Engineering a nanobody against a Gp37-like protein

The target is the Virus ReqiPepy6 Gp37-like protein from Bacillales, or possibly one domain of it: MNSFKRESNIIMGRASLSSYYFDYEFDVEYTDEPKKNHAEVTFYNLSSDRINRISRGDPLIINAGYENDVGSCFVGVVYEADTTKEGVDRETTVKAVDGTDQRDKLRVNKTYKEGTRASQIITDLCNIVGLSVGALNLPNDVQYRQGKHEAGTILYRLRLLAEDCGAKFNINKGLAYFRPPGEGDEVRFIFSPERGLVGSPEPFVEEDEDGNEIKGYNVKALLNHRVQADSIIEIKSKNVNGSFRVRKANHSGQTDGDEWYTEMEVVE

The starting binder is a nanobody of 115 residues: QVQLVESGGGLVQAGGSLRLSCAASGFTVDTKLMYWYRQAPGKEREWVAAIAKYDDRTEYADSVKGRFTISRDNAKNTVYLQMNSLKPEDTAVYYCYVYAGGYYWGQGTQVTVSA

Folding the sequences together gives this model.
């Protein structure tokens, strides 16, 4: 049986800042859309020496959970750090993205010769944008017999290439994933009232671009570092049972306070 | 309301010892990270020691490691700083500090270490 004692540390540059000795809070947002995921950490009374060592491009890793069950909620790089002062007190907010802070604006204007496969183009564009590939599982690795011209924002072009192949593109923890829609990484954890589920999942219904009905749930759980976009989770509760795909997730925590949750939008 | 009241400061010869106390009210000291800071004349306030909220894990600034010990007495709702082998460089106003939805400091207690 795992302890319910909350535990966290922030890796920032070369430093490790433990929740046992530092007061901070964090917010991490994941989406299954092909854009950067964002994190923010707010430190309360971080020393001048530590503030001065924060540099754009430094690694930022948010580890959180419970004693004996701590893992990464976010892996990325710092793009902004701001400190405000009032008297002797300081509040330092550090913002990070998975990947480089310029990645979403990188553009391409490149022609691939006839016969090039989508997988080859995807690999090249990922290299140009500085993304490593976590999974490349294309249902149909299209061959462009007349070649392919790729112009525009690289992340947008990657999304369209994935769609050509019957796949979906997203970024998690600085890695690119290309997988069939609805496929994801199984979380080896069952959410139930006894195992971190908070309250009851709240149903929602929306329409997709084609007018098809999408059914899902808003789910709140005790902070669980395993969850990210495209996680496949299992819920066992009074009103909701089954496996669901996470399309949006948020991890939030306060070393001093009540916040220690993972909130998810999940779909059938 | 959160309040912190330090005591135990004074004048001491180099190599001597002092024990500082921080009496807390408005919260229980085992539920929060508790800190000692110090501020020498003309310098910024600097961290000295911390004690974790769930157990008695402690951490110290390099300049005081092996000489200072932070501890707490949950029954008295009090945090202590035992300072041994004091040096003139330890001369400062010592502050107890907690973050509890906001920043809370005591009034400070003066420690003066003479050569």
């Amino acid at each position: 049986m795992n302890s319910f004692k909350r535990e966290s540390n922030i890796i920032m540059g070369r430093a490790s800042l433990s929740s046992y000795y530092f007061d901070y809070e964090f917010d991490v947002e994941y989406t299954d859309e092909p854009k950067k995921n964002h994190a923010e950490v707010t430190f309360y009374n971080l020393s001048s020496d530590r503030i001065n060592r924060i540099s754009r491009g430094d690694p930022l890793i948010i580890n959180a959970g419970y004693e004996n069950d701590v893992g990464s909620c976010f892996v990325g790089v710092v793009y902004e750090a701001d400190t405000t002062k009032e008297g002797v007190d300081r509040e330092t907010t550090v913002k990070a993205v998975d990947g480089t802070d310029q990645r979403d604006k990188l553009r391409v204007n490149k022609t691939y010769k006839e016969g090039t496969r989508a997988s080859q183009i995807i690999t090249d564009l990922c290299n140009i944008v500085g993304l490593s590939v976590g999974a490349l599982n294309l249902p149909n690795d299209v061959q462009y017999r007349q070649g392919k011209h790729e112009a525009g924002t690289i992340l947008y072009r990657l999304r369209l290439l994935a769609e050509d192949c019957g796949a979906k593109f997203n970024i998690n923890k600085g890695l690119a994933y290309f997988r069939p829609p609805g496929e994801g990484d199984e979380v080896r954890f069952i959410f139930s009232p006894e195992r971190g589920l908070v309250g009851s999942p709240e149903p929602f219904v929306e329409e997709d671009e084609d007018g098809n009905e999408i059914k899902g749930y808003n789910v709140k759980a005790l902070l669980n570092h395993r969850v990210q976009a495209d996680s496949i989770i299992e819920i066992k509760s009074k009103n909701v049972n089954g496996s669901f795909r996470v399309r949006k997730a948020n991890h939030s925590g306060q070393t001093d306070g009540d916040e220690w949750y993972t909130e998810m939008e999940v779909v059938e | 309301q959160v309040q912190l009241v330090e005591s135990g400061g004074g004048l001491v010869q180099a190599g001597g010892s002092l024990r500082l106390s921080c009496a807390a009210s408005g919260f229980t000291v085992d539920t929060k990270l508790m800190y000692w800071y110090r501020q020498a004349p003309g310098k910024e306030r600097e961290w000295v020691a911390a004690i974790a909220k769930y157990d008695d894990r402690t951490e110290y600034a390099d300049s005081v490691k092996g000489r200072f010990t932070i501890s707490r007495d949950n029954a008295k709702n009090t945090v202590y700083l035992q300072m041994n082998s004091l040096k003139p460089e330890d001369t400062a106003v010592y502050y107890c500090y907690v973050y509890a939805g906001g920043y809370y400091w005591g009034q400070g207690t003066q420690v003066t270490v003479s050569a």

The site comprises target loop residues Lys5, Ser19 to Asp23, Asn45, Val88, Thr255 and Asp256, strand residues Tyr44 and Asp89 to Glu91, and helical Ser48. The nanobody meets it with all three complementarity-determining regions (CDRs) and part of its framework. Numbering is sequential along each chain and follows no antibody scheme.

All structures and effects described here come from computation, not experiment. Each mutant is made from the best design so far, the incumbent, and compared with it. Changes are always in the binder and are carried forward only when a mutant becomes the incumbent.

The first mutant, p.Tyr54Leu, leaves predicted binding about the same. This CDR2 residue only grazes target Lys5, whether it is tyrosine or leucine, so the ring probably contributes little. The starting design remains the incumbent.

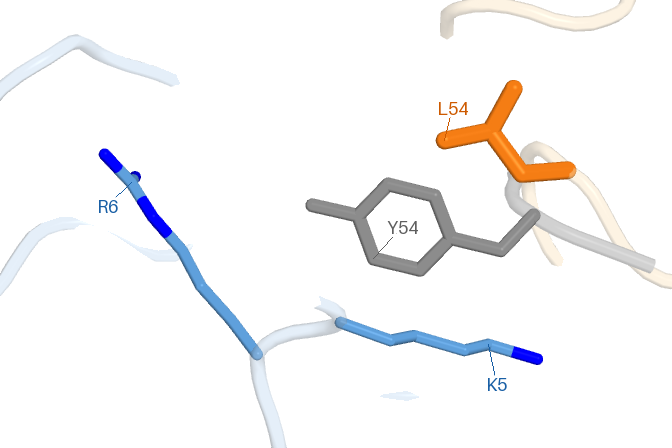
The change p.Tyr54Leu near target Lys5 and Arg6, with the old side chain gray, the new one orange and target residues blue. Each close-up shows one of several predicted models, with close polar atoms joined by dashes; the text goes by what most predictions agree on, which may be fewer bonds.

With p.Leu33Phe + p.Tyr97Trp, predicted binding is much weaker. Leu33 in CDR1 lies against the target loop from Tyr20 to Asp23, while Tyr97 in CDR3 touches and hydrogen-bonds to target Asn45. Both replacements add bulk, and tryptophan lacks the hydroxyl. Crowding is plausible, but the mutant cannot be placed reliably and neither change can be singled out.

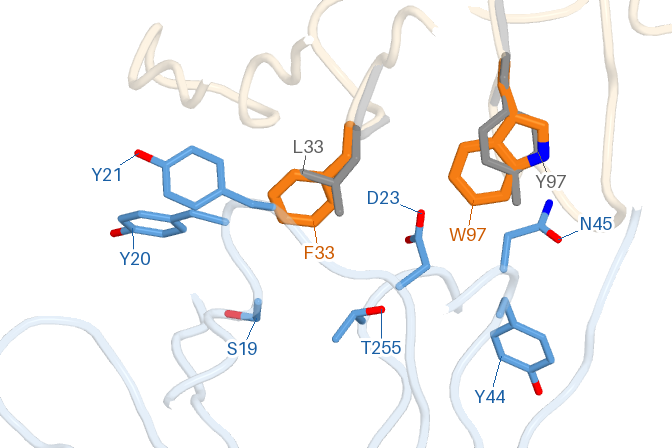
The changes p.Leu33Phe + p.Tyr97Trp overlaid on the earlier pose, near target Tyr20, Tyr21, Asp23 and Asn45.

The mutant p.Leu33Arg is predicted to bind more strongly. Arginine preserves leucine's contact with target Tyr20, Tyr21 and Phe22, adds a salt bridge to Asp23, and hydrogen-bonds to the backbone of Ser19, Phe22 and Thr255. Its long stem and charged tip seem to suit a patch that is both aromatic and polar. Although binder Thr58 loses its backbone bond to target Tyr21, this mutant becomes the incumbent.

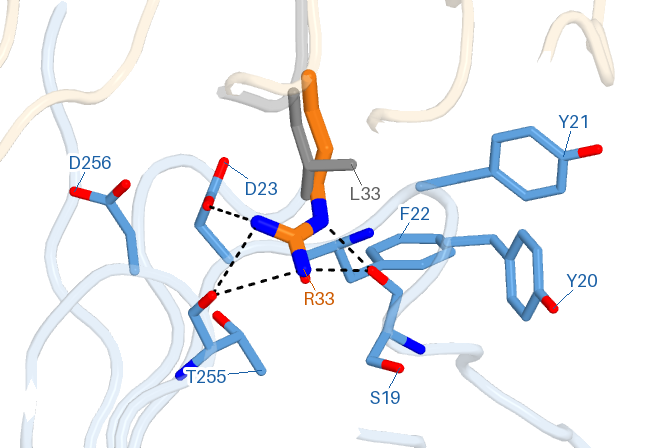
The change p.Leu33Arg beside target Ser19 to Asp23 and Thr255.

For p.Arg33Tyr + p.Asp55Ile, the prediction is much weaker binding. The pair removes the salt bridges from Arg33 to target Asp23 and from Asp55, in CDR2, to target Lys5. Neither replacement is charged, so lost attraction may matter, but there is no dependable model of the complex to confirm it.

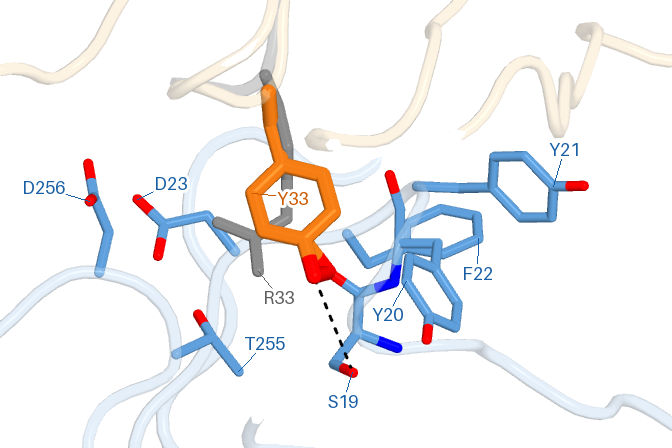
The change p.Arg33Tyr beside target Ser19 to Asp23 and Thr255.

In CDR3, p.Tyr99His weakens predicted binding. Histidine retains tyrosine's contacts with target Asp23 and Tyr44 and gains a hydrogen bond to Asp23. However, binder Tyr35 loses its own bond to Asp23, and binder Gly101 its backbone bond to target Asp256. The new bond apparently comes at the expense of its neighbours.

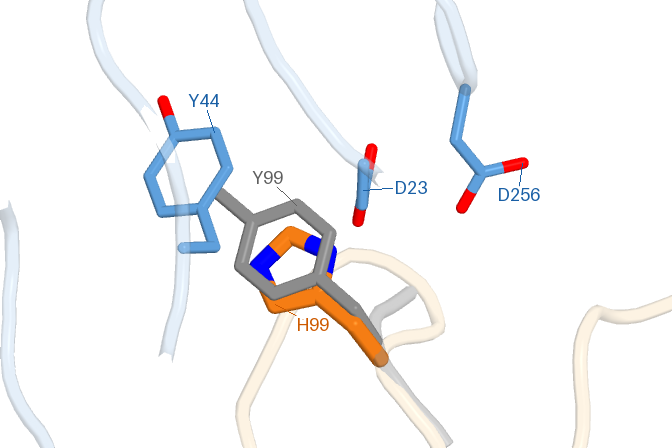
The change p.Tyr99His among target Asp23, Tyr44 and Asp256.

Combining p.Arg33Lys + p.Tyr54Thr gives much weaker predicted binding. Lysine keeps the charge but lacks the branched tip with which arginine reaches several target backbone groups. Threonine replaces a ring that, in this incumbent, rests against target Lys5. Either could matter, and the modelled arrangement is too uncertain to interpret.

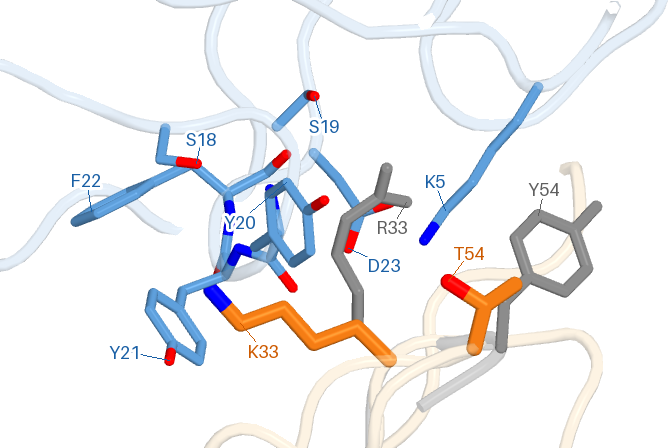
The changes p.Arg33Lys + p.Tyr54Thr overlaid on the earlier pose, near target Lys5 and Ser18 to Asp23.

When p.Lys32Tyr is introduced in CDR1, predicted binding is far weaker. Tyrosine touches target Asp256, as lysine does, but cannot form lysine's salt bridge with it. In this incumbent, the charge pair appears to be worth more than contact alone.

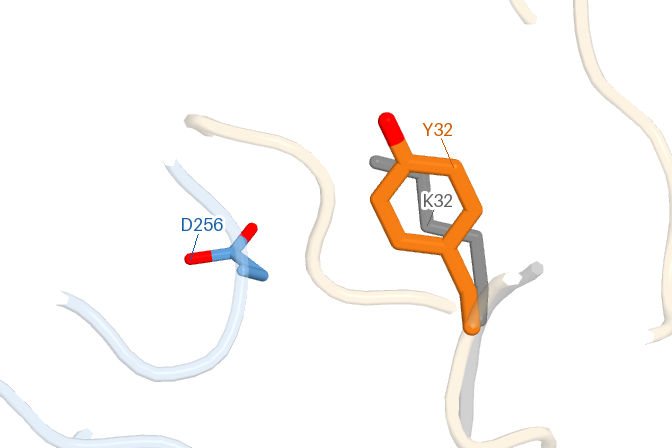
The change p.Lys32Tyr next to target Asp256.

The CDR2 mutant p.Arg57Tyr is predicted to bind much more weakly. Arg57 lies along target Tyr20 and Tyr21 and hydrogen-bonds to Tyr20. A flexible, positive side chain may fit these rings better than another rigid ring does, although the mutant yields no trustworthy structure to test the idea.

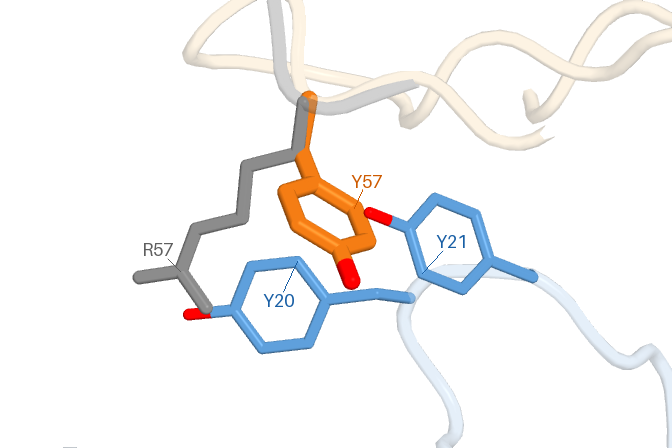
The change p.Arg57Tyr overlaid on the earlier pose, beside target Tyr20 and Tyr21.

With p.Tyr35Phe + p.Asp55Asn, predicted binding becomes much weaker. Phe35 in CDR1 still meets target Tyr21 but, without a hydroxyl, loses the hydrogen bonds to the Tyr21 backbone and to Asp23. Neutral Asn55 gives up the salt bridge to target Lys5 and merely brushes Tyr20. Both changes preserve shape while removing polar interactions, and their shares of the loss are unknown.

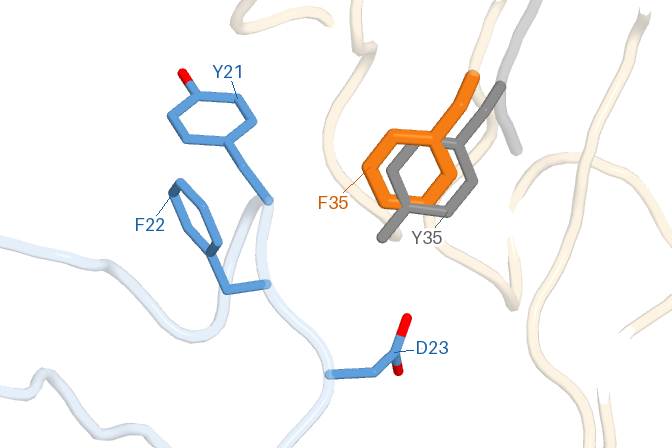
The change p.Tyr35Phe beside target Tyr21, Phe22 and Asp23.

Making p.Tyr99Glu leads to far weaker predicted binding. The change removes a ring that sits against target Asp23 and Tyr44 and brings negative charge to a region containing Asp23 and Asp256. Repulsion is a likely cause, though no reliable bound structure emerges.

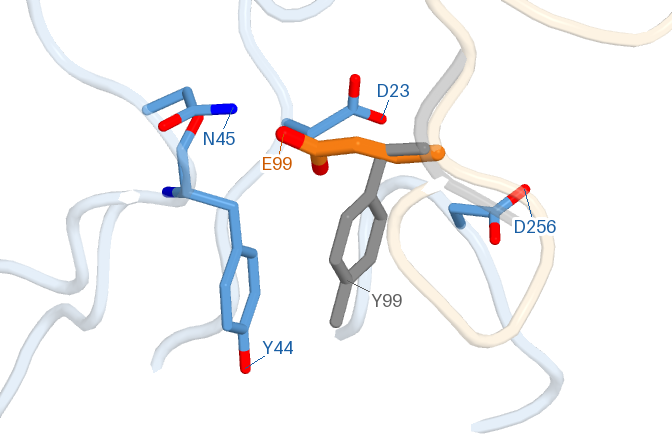
The change p.Tyr99Glu overlaid on the earlier pose, near target Asp23, Tyr44, Asn45 and Asp256.

For p.Arg33Ile + p.Tyr99His, predicted binding is stronger. Isoleucine gives up arginine's polar bonds but keeps contact with target Tyr20, Tyr21 and Phe22. His99 lies against target Asp23 and Tyr44 and hydrogen-bonds to Asp256, while binder Lys32 trades its Asp256 salt bridge for a bond to that residue's backbone. Since His99 is unfavorable alongside Arg33, position 33 makes the difference between the two histidine mutants, perhaps by altering how the acidic partners are shared. This pair becomes the incumbent.

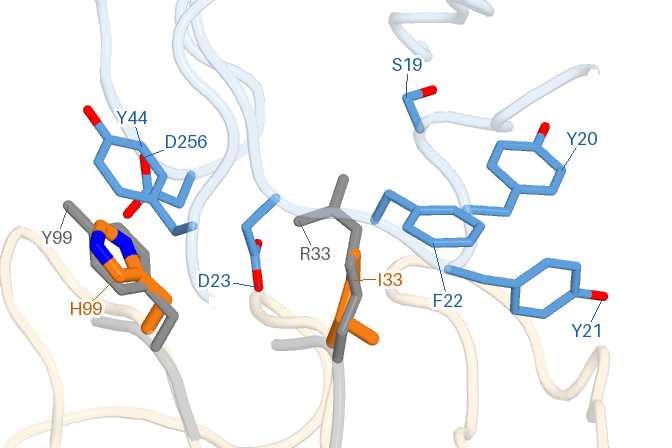
The changes p.Arg33Ile + p.Tyr99His near target Ser19 to Asp23, Tyr44 and Asp256.

The CDR3 change p.Gly101Gln makes little difference to predicted binding. Position 101 bonds to target Asp256 through its own backbone, which glutamine can do as well as glycine. The salt bridge from binder Asp55 to target Lys5 disappears without evident cost. Gly101 stays.

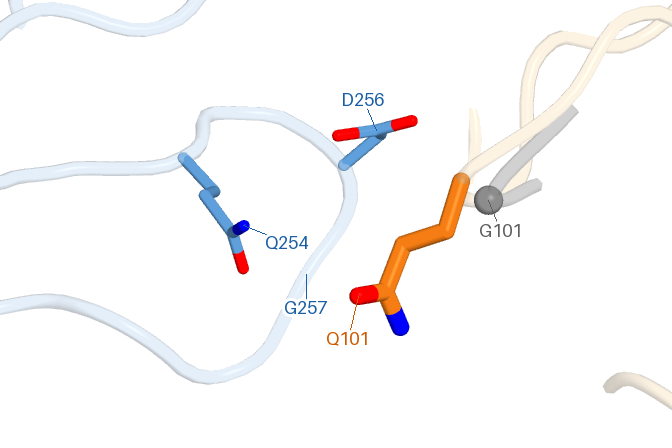
The change p.Gly101Gln near target Gln254, Asp256 and Gly257.

The mutant p.Tyr54Pro + p.Tyr103Asp has much weaker predicted binding. Tyr103 in CDR3 spans target Tyr44, Asn45 and Asp89 and hydrogen-bonds to the Arg90 backbone. Aspartate keeps only the Asp89 contact, setting like charges together, and binder His99 loses its bond to target Asp256. Pro54 skims target Lys5 as tyrosine does. The contacts point to position 103, but proline could also strain CDR2.

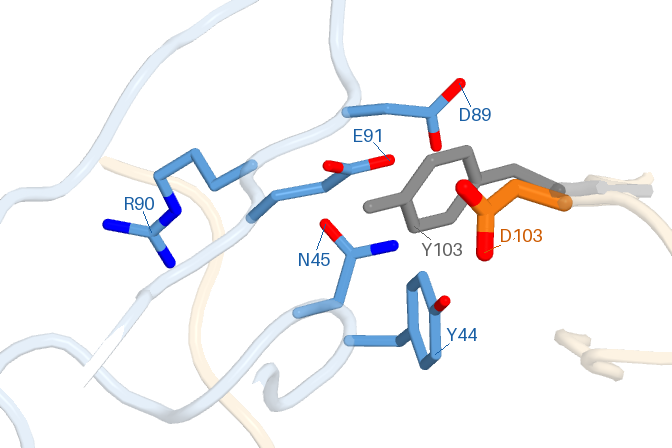
The change p.Tyr103Asp among target Tyr44, Asn45 and Asp89 to Glu91.

With p.Tyr103Arg, predicted binding is essentially unchanged. Arginine still reaches target Tyr44 and Asp89, and gains a salt bridge to Glu91 while losing the Asn45 contact and the Arg90 bond. Elsewhere, binder Lys32 regains its salt bridge to target Asp256, but binder Tyr35 loses its bond to target Asp23. Gains and losses seem to balance, and the incumbent keeps Tyr103.

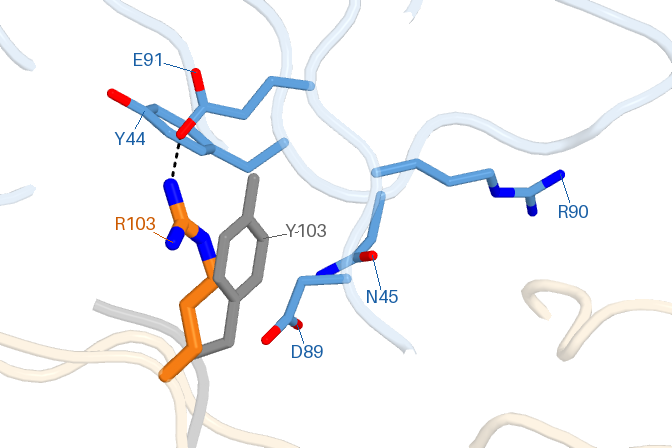
The change p.Tyr103Arg among target Tyr44, Asn45 and Asp89 to Glu91.

After p.Arg57Met + p.Tyr103Glu, predicted binding is far weaker. Methionine cannot reproduce arginine's hydrogen bond to target Tyr20, and glutamate would bring negative charge towards target Asp89 and Glu91. Both concerns echo earlier mutants, but without a credible model of the complex they remain inferences.

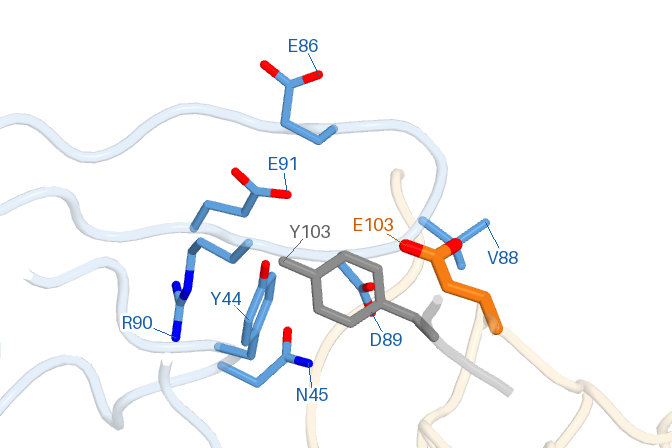
The change p.Tyr103Glu near target Tyr44, Asn45, Glu86 and Val88 to Glu91.

The mutant p.His99Asn is predicted to bind more weakly. Asparagine touches only target Asp23, losing histidine's contact with Tyr44 and its bond to Asp256. Among other shifts, framework Glu44 of the binder loses its salt bridge to target Arg90. A ring seems better able to span this space, and His99 stays.

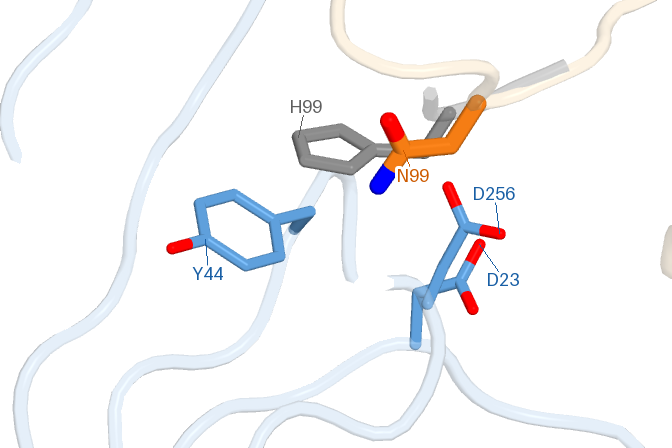
The change p.His99Asn among target Asp23, Tyr44 and Asp256.

With p.Lys32Tyr + p.Tyr54Phe, predicted binding is stronger. Tyr32 rests against target Asp256 in place of lysine's bond to that residue's backbone, and Phe54 has no consistent contact where tyrosine grazed target Lys5. Unlike in the earlier p.Lys32Tyr mutant, there is no salt bridge to lose, which may be why tyrosine is now tolerated. The contacts do not explain the gain, and neither change can be credited alone. This mutant becomes the incumbent.

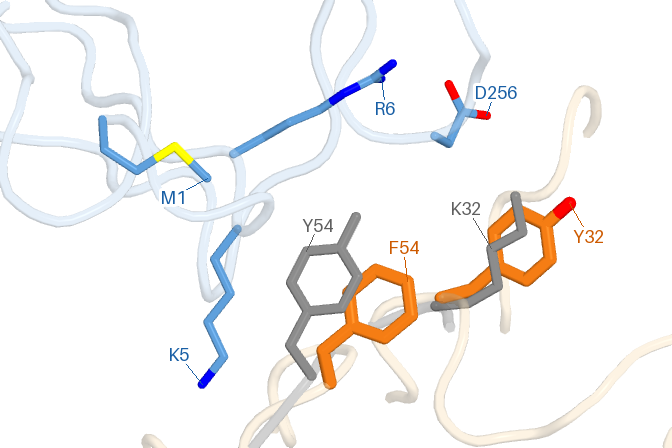
The changes p.Lys32Tyr + p.Tyr54Phe near target Met1, Lys5, Arg6 and Asp256.

The best design overall thus carries p.Lys32Tyr + p.Leu33Ile + p.Tyr54Phe + p.Tyr99His. Its interface is modelled with confidence, and its predicted binding is much stronger than that of the starting nanobody.

Its sequence is: QVQLVESGGGLVQAGGSLRLSCAASGFTVDTYIMYWYRQAPGKEREWVAAIAKFDDRTEYADSVKGRFTISRDNAKNTVYLQMNSLKPEDTAVYYCYVHAGGYYWGQGTQVTVSA

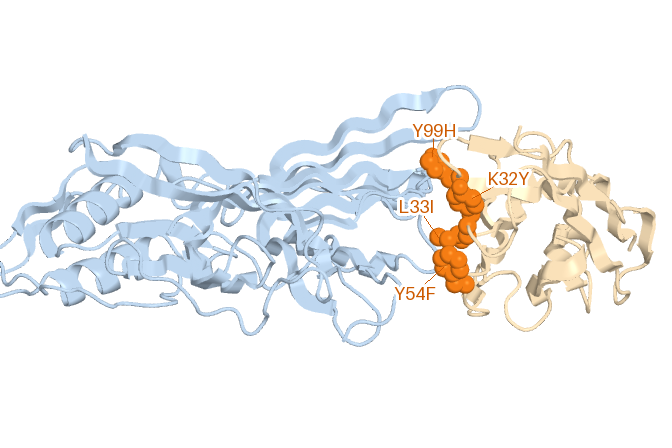
The final complex, with the target pale blue, the binder pale orange and side chains that differ from the start as orange spheres.

The predictions favor a binder that covers the target's Tyr20 to Asp23 loop. Binder position 33 suits isoleucine when paired with His99, or arginine with Tyr99. Alongside it, the preferred designs keep arginine at 57 against the target tyrosines and the hydroxyl of Tyr35 towards target Tyr21 and Asp23. Position 99 favors a ring reaching target Asp23 and Tyr44, and position 103 needs a long neutral or positive side chain, tyrosine or arginine, near target Asp89. Binder Tyr97 at target Asn45, Asp55 at target Lys5, and framework Glu44, Arg45 and Trp105 at target Val88 to Arg90 complete the interface, though their individual worth is untested.

Positions 54 and 101 allow some latitude. The predictions disfavor acidic residues at 99 and 103 and, less certainly because it never appears alone, an aromatic ring at 33. Around target Asp23 and Asp256, binder positions 32, 33 and 99 are best chosen together, since a change that weakens predicted binding in one setting can belong to a favored combination in another.